# Designing a minibinder against TelA

The target, toxic anion resistance protein (TelA) or a domain of it: MSKINETGEAKNLANFEILITYVIGFGAIYKPSRASISVGNMQGQLVKAKDVVNELHVVLASWSNAVAAREIEFKPLRGLSTRLLNALKATDTPLQIIENVATINRKLQGKRASAKLTEEEKSALAAEGKAVNQISVSQRGYNNMLDHFDKLVKLLASIPQYKPNETELKVATLTLLYTKLQQLSMAVVATEIELSNVRLLRNELMYNLETGVVATAQDAKTYVKSVFGAGSAQYKQVSGLIFKMAK

The starting binder, 69 residues long: RIEEEIKKLIKKLEKVEDKLKAAIKRIKKLAKNPKASKEAKRAATKEIKELMKEIRKLMKEIEKLIKEQ

The predicted pose of the binder on its target:
Amino acid sequence: MSKINETGEAKNLANFEILITYVIGFGAIYKPSRASISVGNMQGQLVKAKDVVNELHVVLASWSNAVAAREIEFKPLRGLSTRLLNALKATDTPLQIIENVATINRKLQGKRASAKLTEEEKSALAAEGKAVNQISVSQRGYNNMLDHFDKLVKLLASIPQYKPNETELKVATLTLLYTKLQQLSMAVVATEIELSNVRLLRNELMYNLETGVVATAQDAKTYVKSVFGAGSAQYKQVSGLIFKMAK
Amino acid sequence: RIEEEIKKLIKKLEKVEDKLKAAIKRIKKLAKNPKASKEAKRAATKEIKELMKEIRKLMKEIEKLIKEQ
Repeated sequence: MSKINETGEAKNLANFEILITYVIGFGAIYKPSRASISVGNMQGQLVKAKDVVNELHVVLASWSNAVAAREIEFKPLRGLSTRLLNALKATDTPLQIIENVATINRKLQGKRASAKLTEEEKSALAAEGKAVNQISVSQRGYNNMLDHFDKLVKLLASIPQYKPNETELKVATLTLLYTKLQQLSMAVVATEIELSNVRLLRNELMYNLETGVVATAQDAKTYVKSVFGAGSAQYKQVSGLIFKMAK
Repeated sequence: RIEEEIKKLIKKLEKVEDKLKAAIKRIKKLAKNPKASKEAKRAATKEIKELMKEIRKLMKEIEKLIKEQ
């Protein structure tokens, strides 16, 4: 079961490095006319591929941290909204105005798992085409909560009787909290975009059918087979190095 | 006086937040464009980081003033 946690591209890169090492050891007989499988080109490919895989790990960690930080800071929001409504009820604000805040509070308390997509959201998902895995239900839930909280804070700011003495209930403090939650939500979006960009670059460097590491490694193995022969010790060394395409 | 300074800083904060929202929209468009350059994507990411840093600085200033109230 530890094999499931090992990435296929880590194996591809390790095997590519081993392949290059064997090819260097073959000496001057390894002299392909095809520039893409030259020792120099393969060494350059290895460096670029290692760099992008490292960048992918760094960005994955940033994304994971951003997701966790958002979850932690949104947890108390529903409870705070109820406190804000109760604080307003304790003033001499007209009941009709209090009901406006109560309506927003009910929306903040709403169903987490019942995210019905708007027609605009449905159209955007359909326009993406094939598989719809890019927008998570949890991301939409946080965006909805953030929107409702923004409206709640602005409505409270407009109510002259809402002047709590408690620092954590003051409009200025709530504005800072909104800003913090907004930044946490945006950090998730920004890191998701960065992650997508690094994944595209990794796919190109590793798995391009003509120029990727896997393709280059397979071409080099074929060249070794042709020059040294299928039964040669040299080919036997490299034939055991497996290179797998993504997914 | 303190309240006036807090309101002034909140207005400044809101302006920076609008810039950040616009920057996020721009990087989303760049991410969908397969021909967008690597440099353009990196510049957009840098802009977002700088705006978030400015927002955090403003938040600290506002928080300090709230505590003095």

The site is a helical surface running from target A172 to L201, where greasy L176, M186 and I193 mix with polar T179 and Q183. The binder lays two helices against it, with helix 2 supplying positions 38 to 66.

Structures and verdicts alike come from computation, not measurement. Each mutant is compared with the baseline, the best design so far.

## 1. Would I6->G + L20->Q + K38->R + M59->F make the binder better?

Prediction: Probably not; it looks far worse. No reliable complex emerges. Binder L20 normally rests on target M186, and M59 on target L176, T179 and K180. Disturbing either could hurt, as could a helix-loosening glycine, so the cause is unresolved.

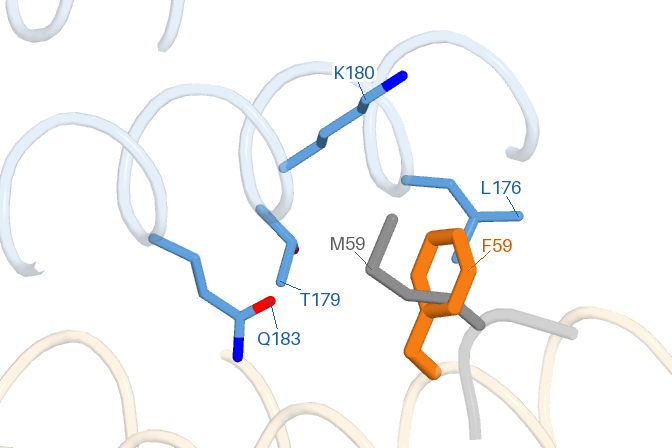
M59->F beside target L176, T179, K180 and Q183, with the old side chain gray, the new one orange and target residues blue. In every panel, a dashed line is a polar contact in that particular model; the description keeps to bonds found in a majority of the models.

## 2. How would binding shift if the binder took on K38->R?

Prediction: It would probably not shift. Both long, positive side chains only graze target L201. The baseline stays.

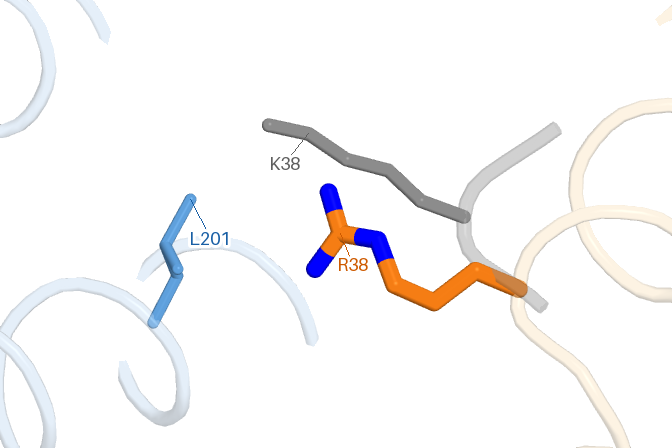
K38->R beside target L201.

## 3. Can I order I55->Q without worrying about losing binding?

Prediction: Yes, binding should improve greatly. Isoleucine merely leans on target Q183. Glutamine keeps that contact, reaches T179, and hydrogen-bonds to Q182 and Q183, suggesting that its amide suits this polar patch. Binder E17 also moves its hydrogen bond from target T179 to Y178. This becomes the baseline.

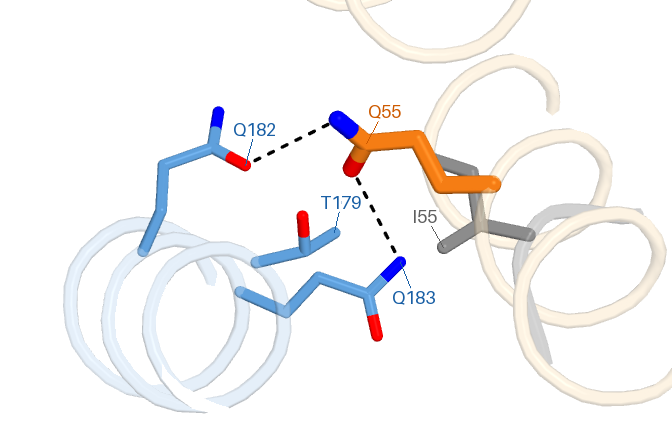
I55->Q beside target T179, Q182 and Q183.

## 4. Would E14->M + K38->I + M52->Q + Q69->E make the binder better?

Prediction: Probably not; it looks much worse. Binder M52 covers target M186 and A187, whereas glutamine engages only Q183. Losing that nonpolar cover is a plausible cause, since the other swapped residues had only glancing contacts.

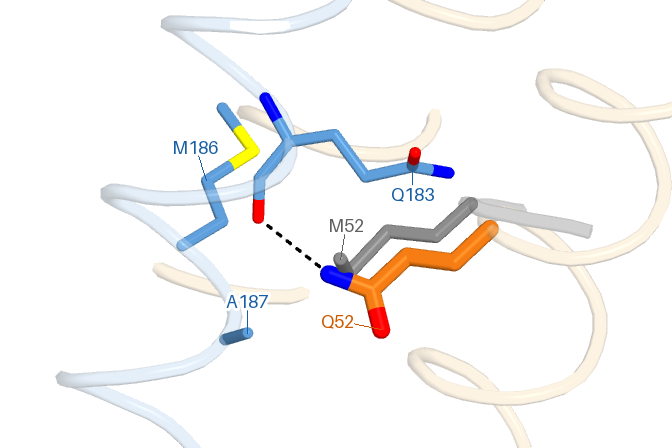
M52->Q beside target Q183, M186 and A187.

## 5. How would binding shift with E14->Q + E17->D + M52->Q + I62->T?

Prediction: It would likely weaken sharply. Binder Q52 now just brushes target A187 and A190. The shorter D17 trades target Y178 for Q182, Q55 loses its bond to Q182, and T62 stays against target L176. Suspicion falls on M52->Q again, though it is not isolated.

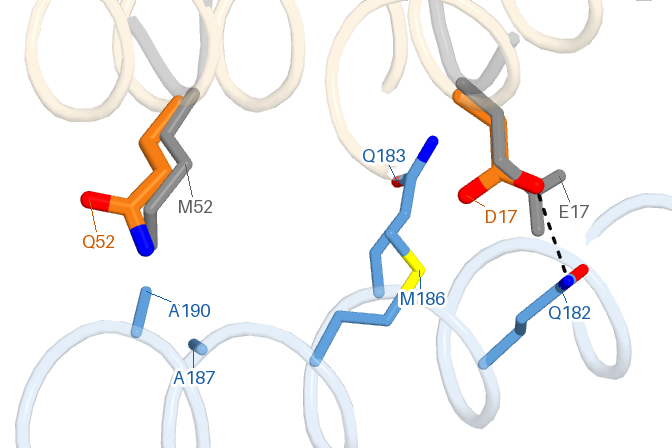
M52->Q and E17->D near target Q182, Q183, M186, A187 and A190, with the old binder laid onto the new pose.

## 6. Can I order M59->E without risking binding?

Prediction: No, binding likely drops steeply. This swap alone leaves the model without a dependable pose. Methionine lies across target L176, T179 and K180, and burying a negative charge there is probably too costly, even near a lysine.

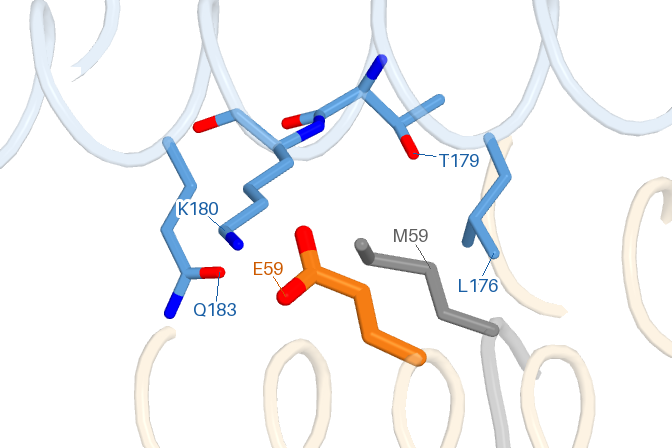
M59->E beside target L176, T179, K180 and Q183.

## 7. Would L13->Y + R42->M make the binder better?

Prediction: Probably, yes. Binder Y13 keeps leucine's contact with target T179 and adds hydrogen bonds to its backbone and to Q182. Binder E14 gains a salt bridge with target K154, and T45 a hydrogen bond to N197. M42 makes no lasting contact, so tyrosine is the likelier contributor. Both swaps enter the baseline.

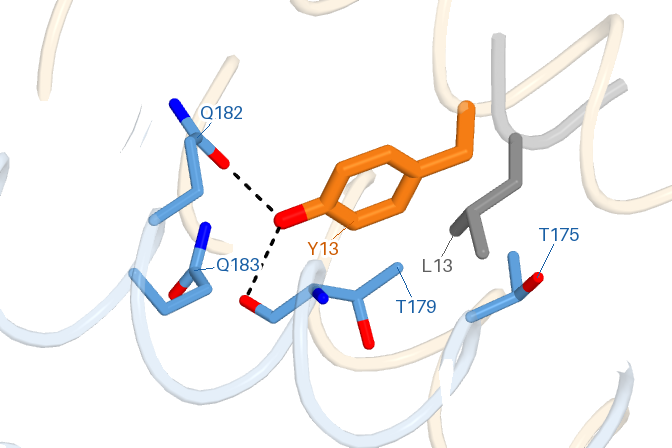
L13->Y beside target T175, T179, Q182 and Q183.

## 8. How would binding shift with E17->A + I24->Q + R56->Y + M59->A?

Prediction: It would likely weaken a great deal. No convincing pose remains. Alanines cannot reproduce binder E17's bond to target Y178 or M59's reach across T179, K180 and Q183. Binder Q24 brings polarity to a greasy stretch, and Y56 replaces an arginine resting on target Q183. Any could contribute.

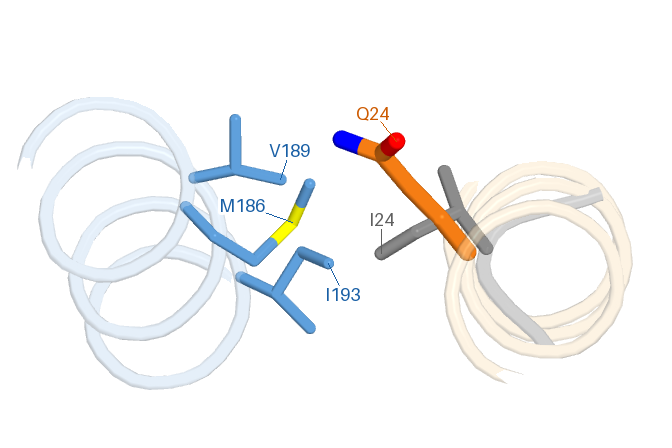
I24->Q near target M186, V189 and I193, with the mutant laid onto the earlier design's pose.

## 9. Can I order E63->Y without worrying about losing binding?

Prediction: No, binding likely falls a long way. The modelled complex becomes unreliable. In this baseline, binder E63 rests on target L176 and forms a salt bridge with K180. Neutral tyrosine cannot supply that pairing, which may explain the loss.

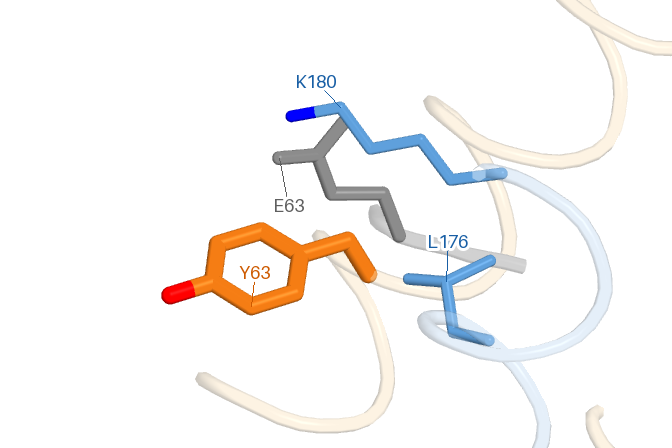
E63->Y beside target L176 and K180.

## 10. Would K38->R make the current baseline better?

Prediction: Probably not; it looks unchanged. Arginine now settles against target L201, which lysine only skims, but the closer fit brings no evident benefit. The swap is not kept.

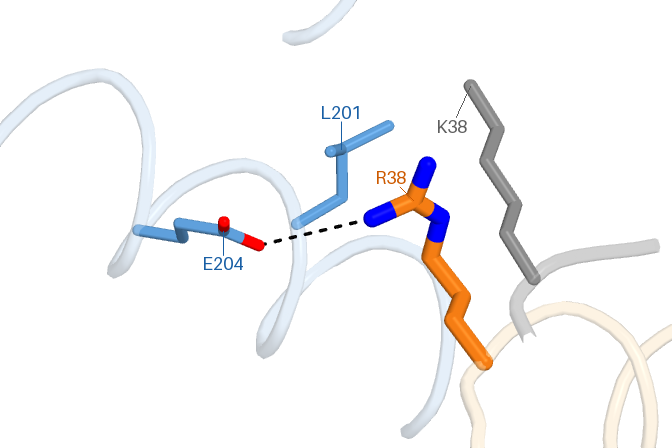
K38->R beside target L201 and E204.

## 11. How would binding shift with I10->F + E17->T + I27->L + K38->R?

Prediction: It would probably strengthen. Binder F10 spreads from target T175 onto L176 and T179, L27 stays on I193, and R38 forms salt bridges with D51 and E55. These gains seem to outweigh T17 giving up target Y178 and the loss of the E14 and T45 bonds. Arginine alone was neutral, so the larger ring may matter, but credit is uncertain. All four swaps join the baseline.

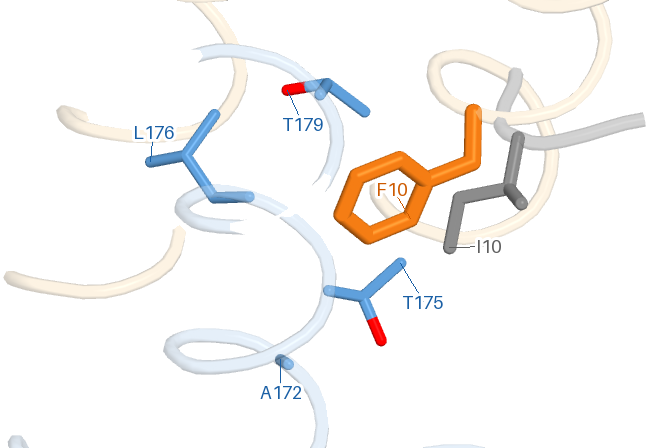
I10->F beside target A172, T175, L176 and T179.

## 12. Can I order R38->F + Q55->E + E63->A + I66->A without risking binding?

Prediction: No, binding likely drops heavily. The binder shifts position. Its F38 finds target K48, V52, L201 and L205 but forfeits the salt bridges, while E55 lacks glutamine's hydrogen bond to target Q183. The alanines largely withdraw from target A172 and L176. The new greasy contacts apparently cannot compensate.

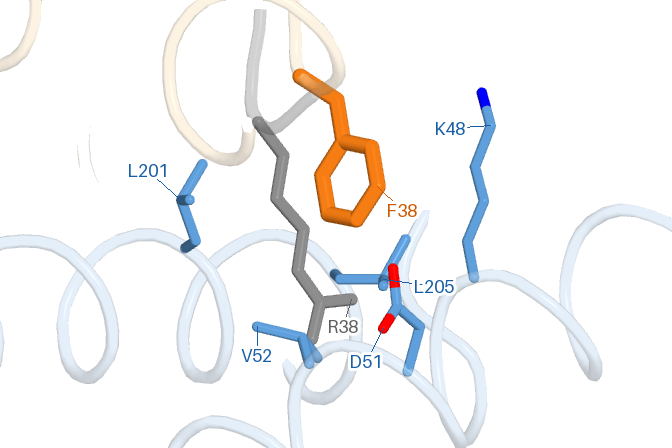
R38->F near target K48, D51, V52, L201 and L205, with the old binder laid onto the new pose.

## 13. Would K21->E + K25->D make the binder better?

Prediction: Probably not; it looks about the same. Binder E21 leans on target M186 as lysine does, presumably through its carbon stem, and position 25 has no stable contact either way. Charge seems unimportant here. The baseline stands.

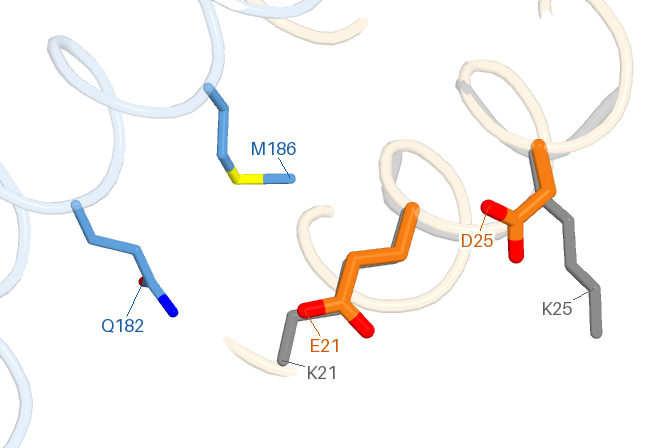
K21->E and K25->D near target Q182 and M186.

## 14. How would binding shift with F10->S + K49->Y + R56->H + I66->T?

Prediction: It would likely weaken markedly. Binder S10 abandons target T175, L176 and T179, and T66 scarcely reaches A172. Y49 replaces a salt bridge to target E194 with a hydrogen bond, while H56 bonds to Q183 and Q55 stops doing so. Thinner nonpolar packing around target L176 is a reasonable suspect.

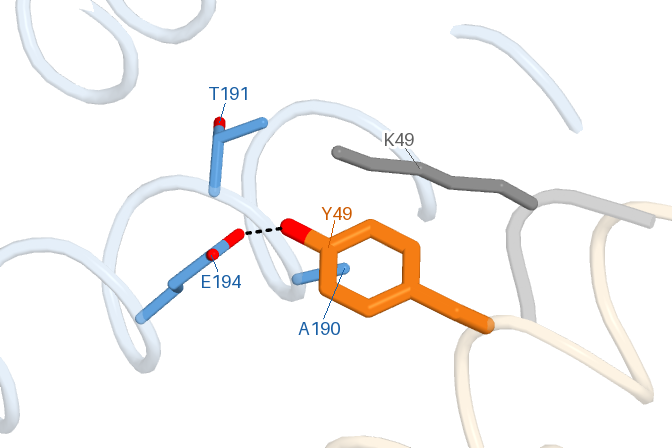
K49->Y beside target A190, T191 and E194.

## 15. Can I order Q55->V + E63->F without worrying about losing binding?

Prediction: Yes, binding should hold steady. Binder V55 cannot hydrogen-bond to target Q183, but Y13 and T17 now do, perhaps compensating. F63 stays on target L176. Glutamate 63 has no salt bridge to lose in this baseline, which may be why a ring is tolerated here, unlike in mutant 9. Neither swap is kept.

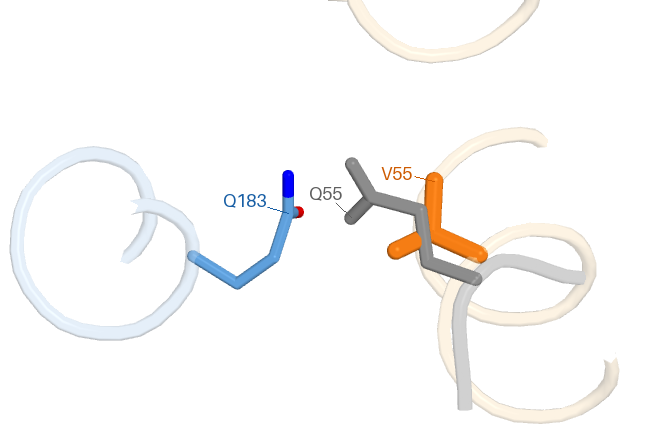
Q55->V beside target Q183.

## 16. Would Q55->H + R56->L + I62->V + I66->T make the binder better?

Prediction: Probably not; it looks far worse. Binder H55 and L56 touch target Q183 without hydrogen bonding. The smaller V62 and T66 let go of target L176, as does F10, and R38 loses its salt bridges. The cost is probably shared.

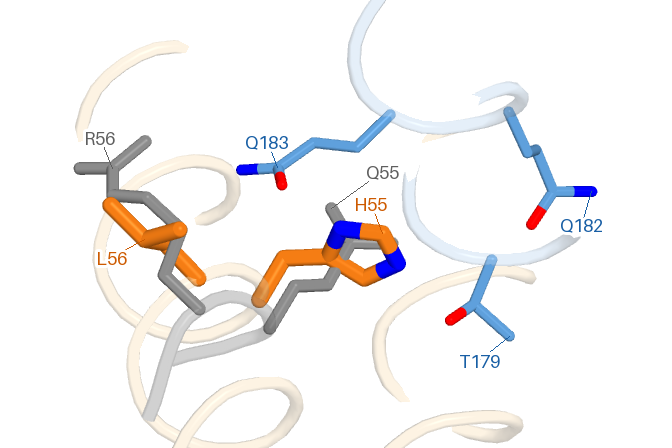
Q55->H and R56->L beside target T179, Q182 and Q183.

## What does TelA want from a binder?

The best design is mutant 11, predicted to bind far better than the start: RIEEEIKKLFKKYEKVTDKLKAAIKRLKKLAKNPKASREAKMAATKEIKELMKEQRKLMKEIEKLIKEQ

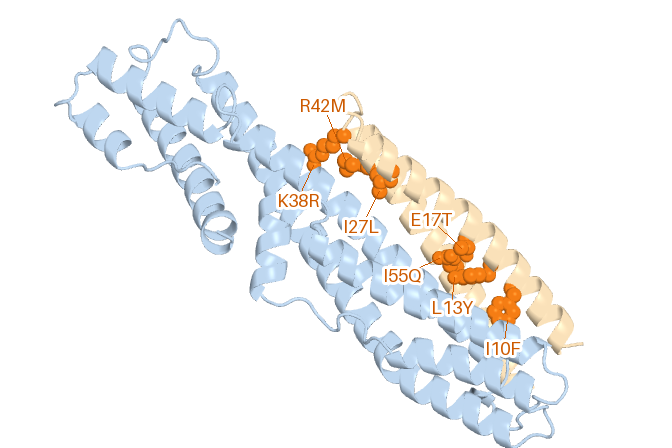
The whole final complex, with the target pale blue, the binder pale orange and side chains that differ from the start as orange spheres.

The predictions favor generous nonpolar cover around target L176, from binder F10, M59, I62 and I66. Further along, binder L20, I24 and M52 cover target M186, and L27 meets I193.

Between these patches, they favor side chains that both pack and hydrogen-bond: binder Y13 at target T179 and Q182, and Q55 at target Q183. I55->Q is the clearest single gain, although valine is tolerated later alongside F63. At the far end, binder R38 pairs with target D51 and E55, and K49 with E194, though arginine shows no benefit alone.

The models argue most directly against glutamate at binder position 59, and against tyrosine at 63 where it displaces a salt bridge. Glutamine at 52 and smaller residues at 10, 62 or 66 also look unfavorable, but only combined swaps support that caution.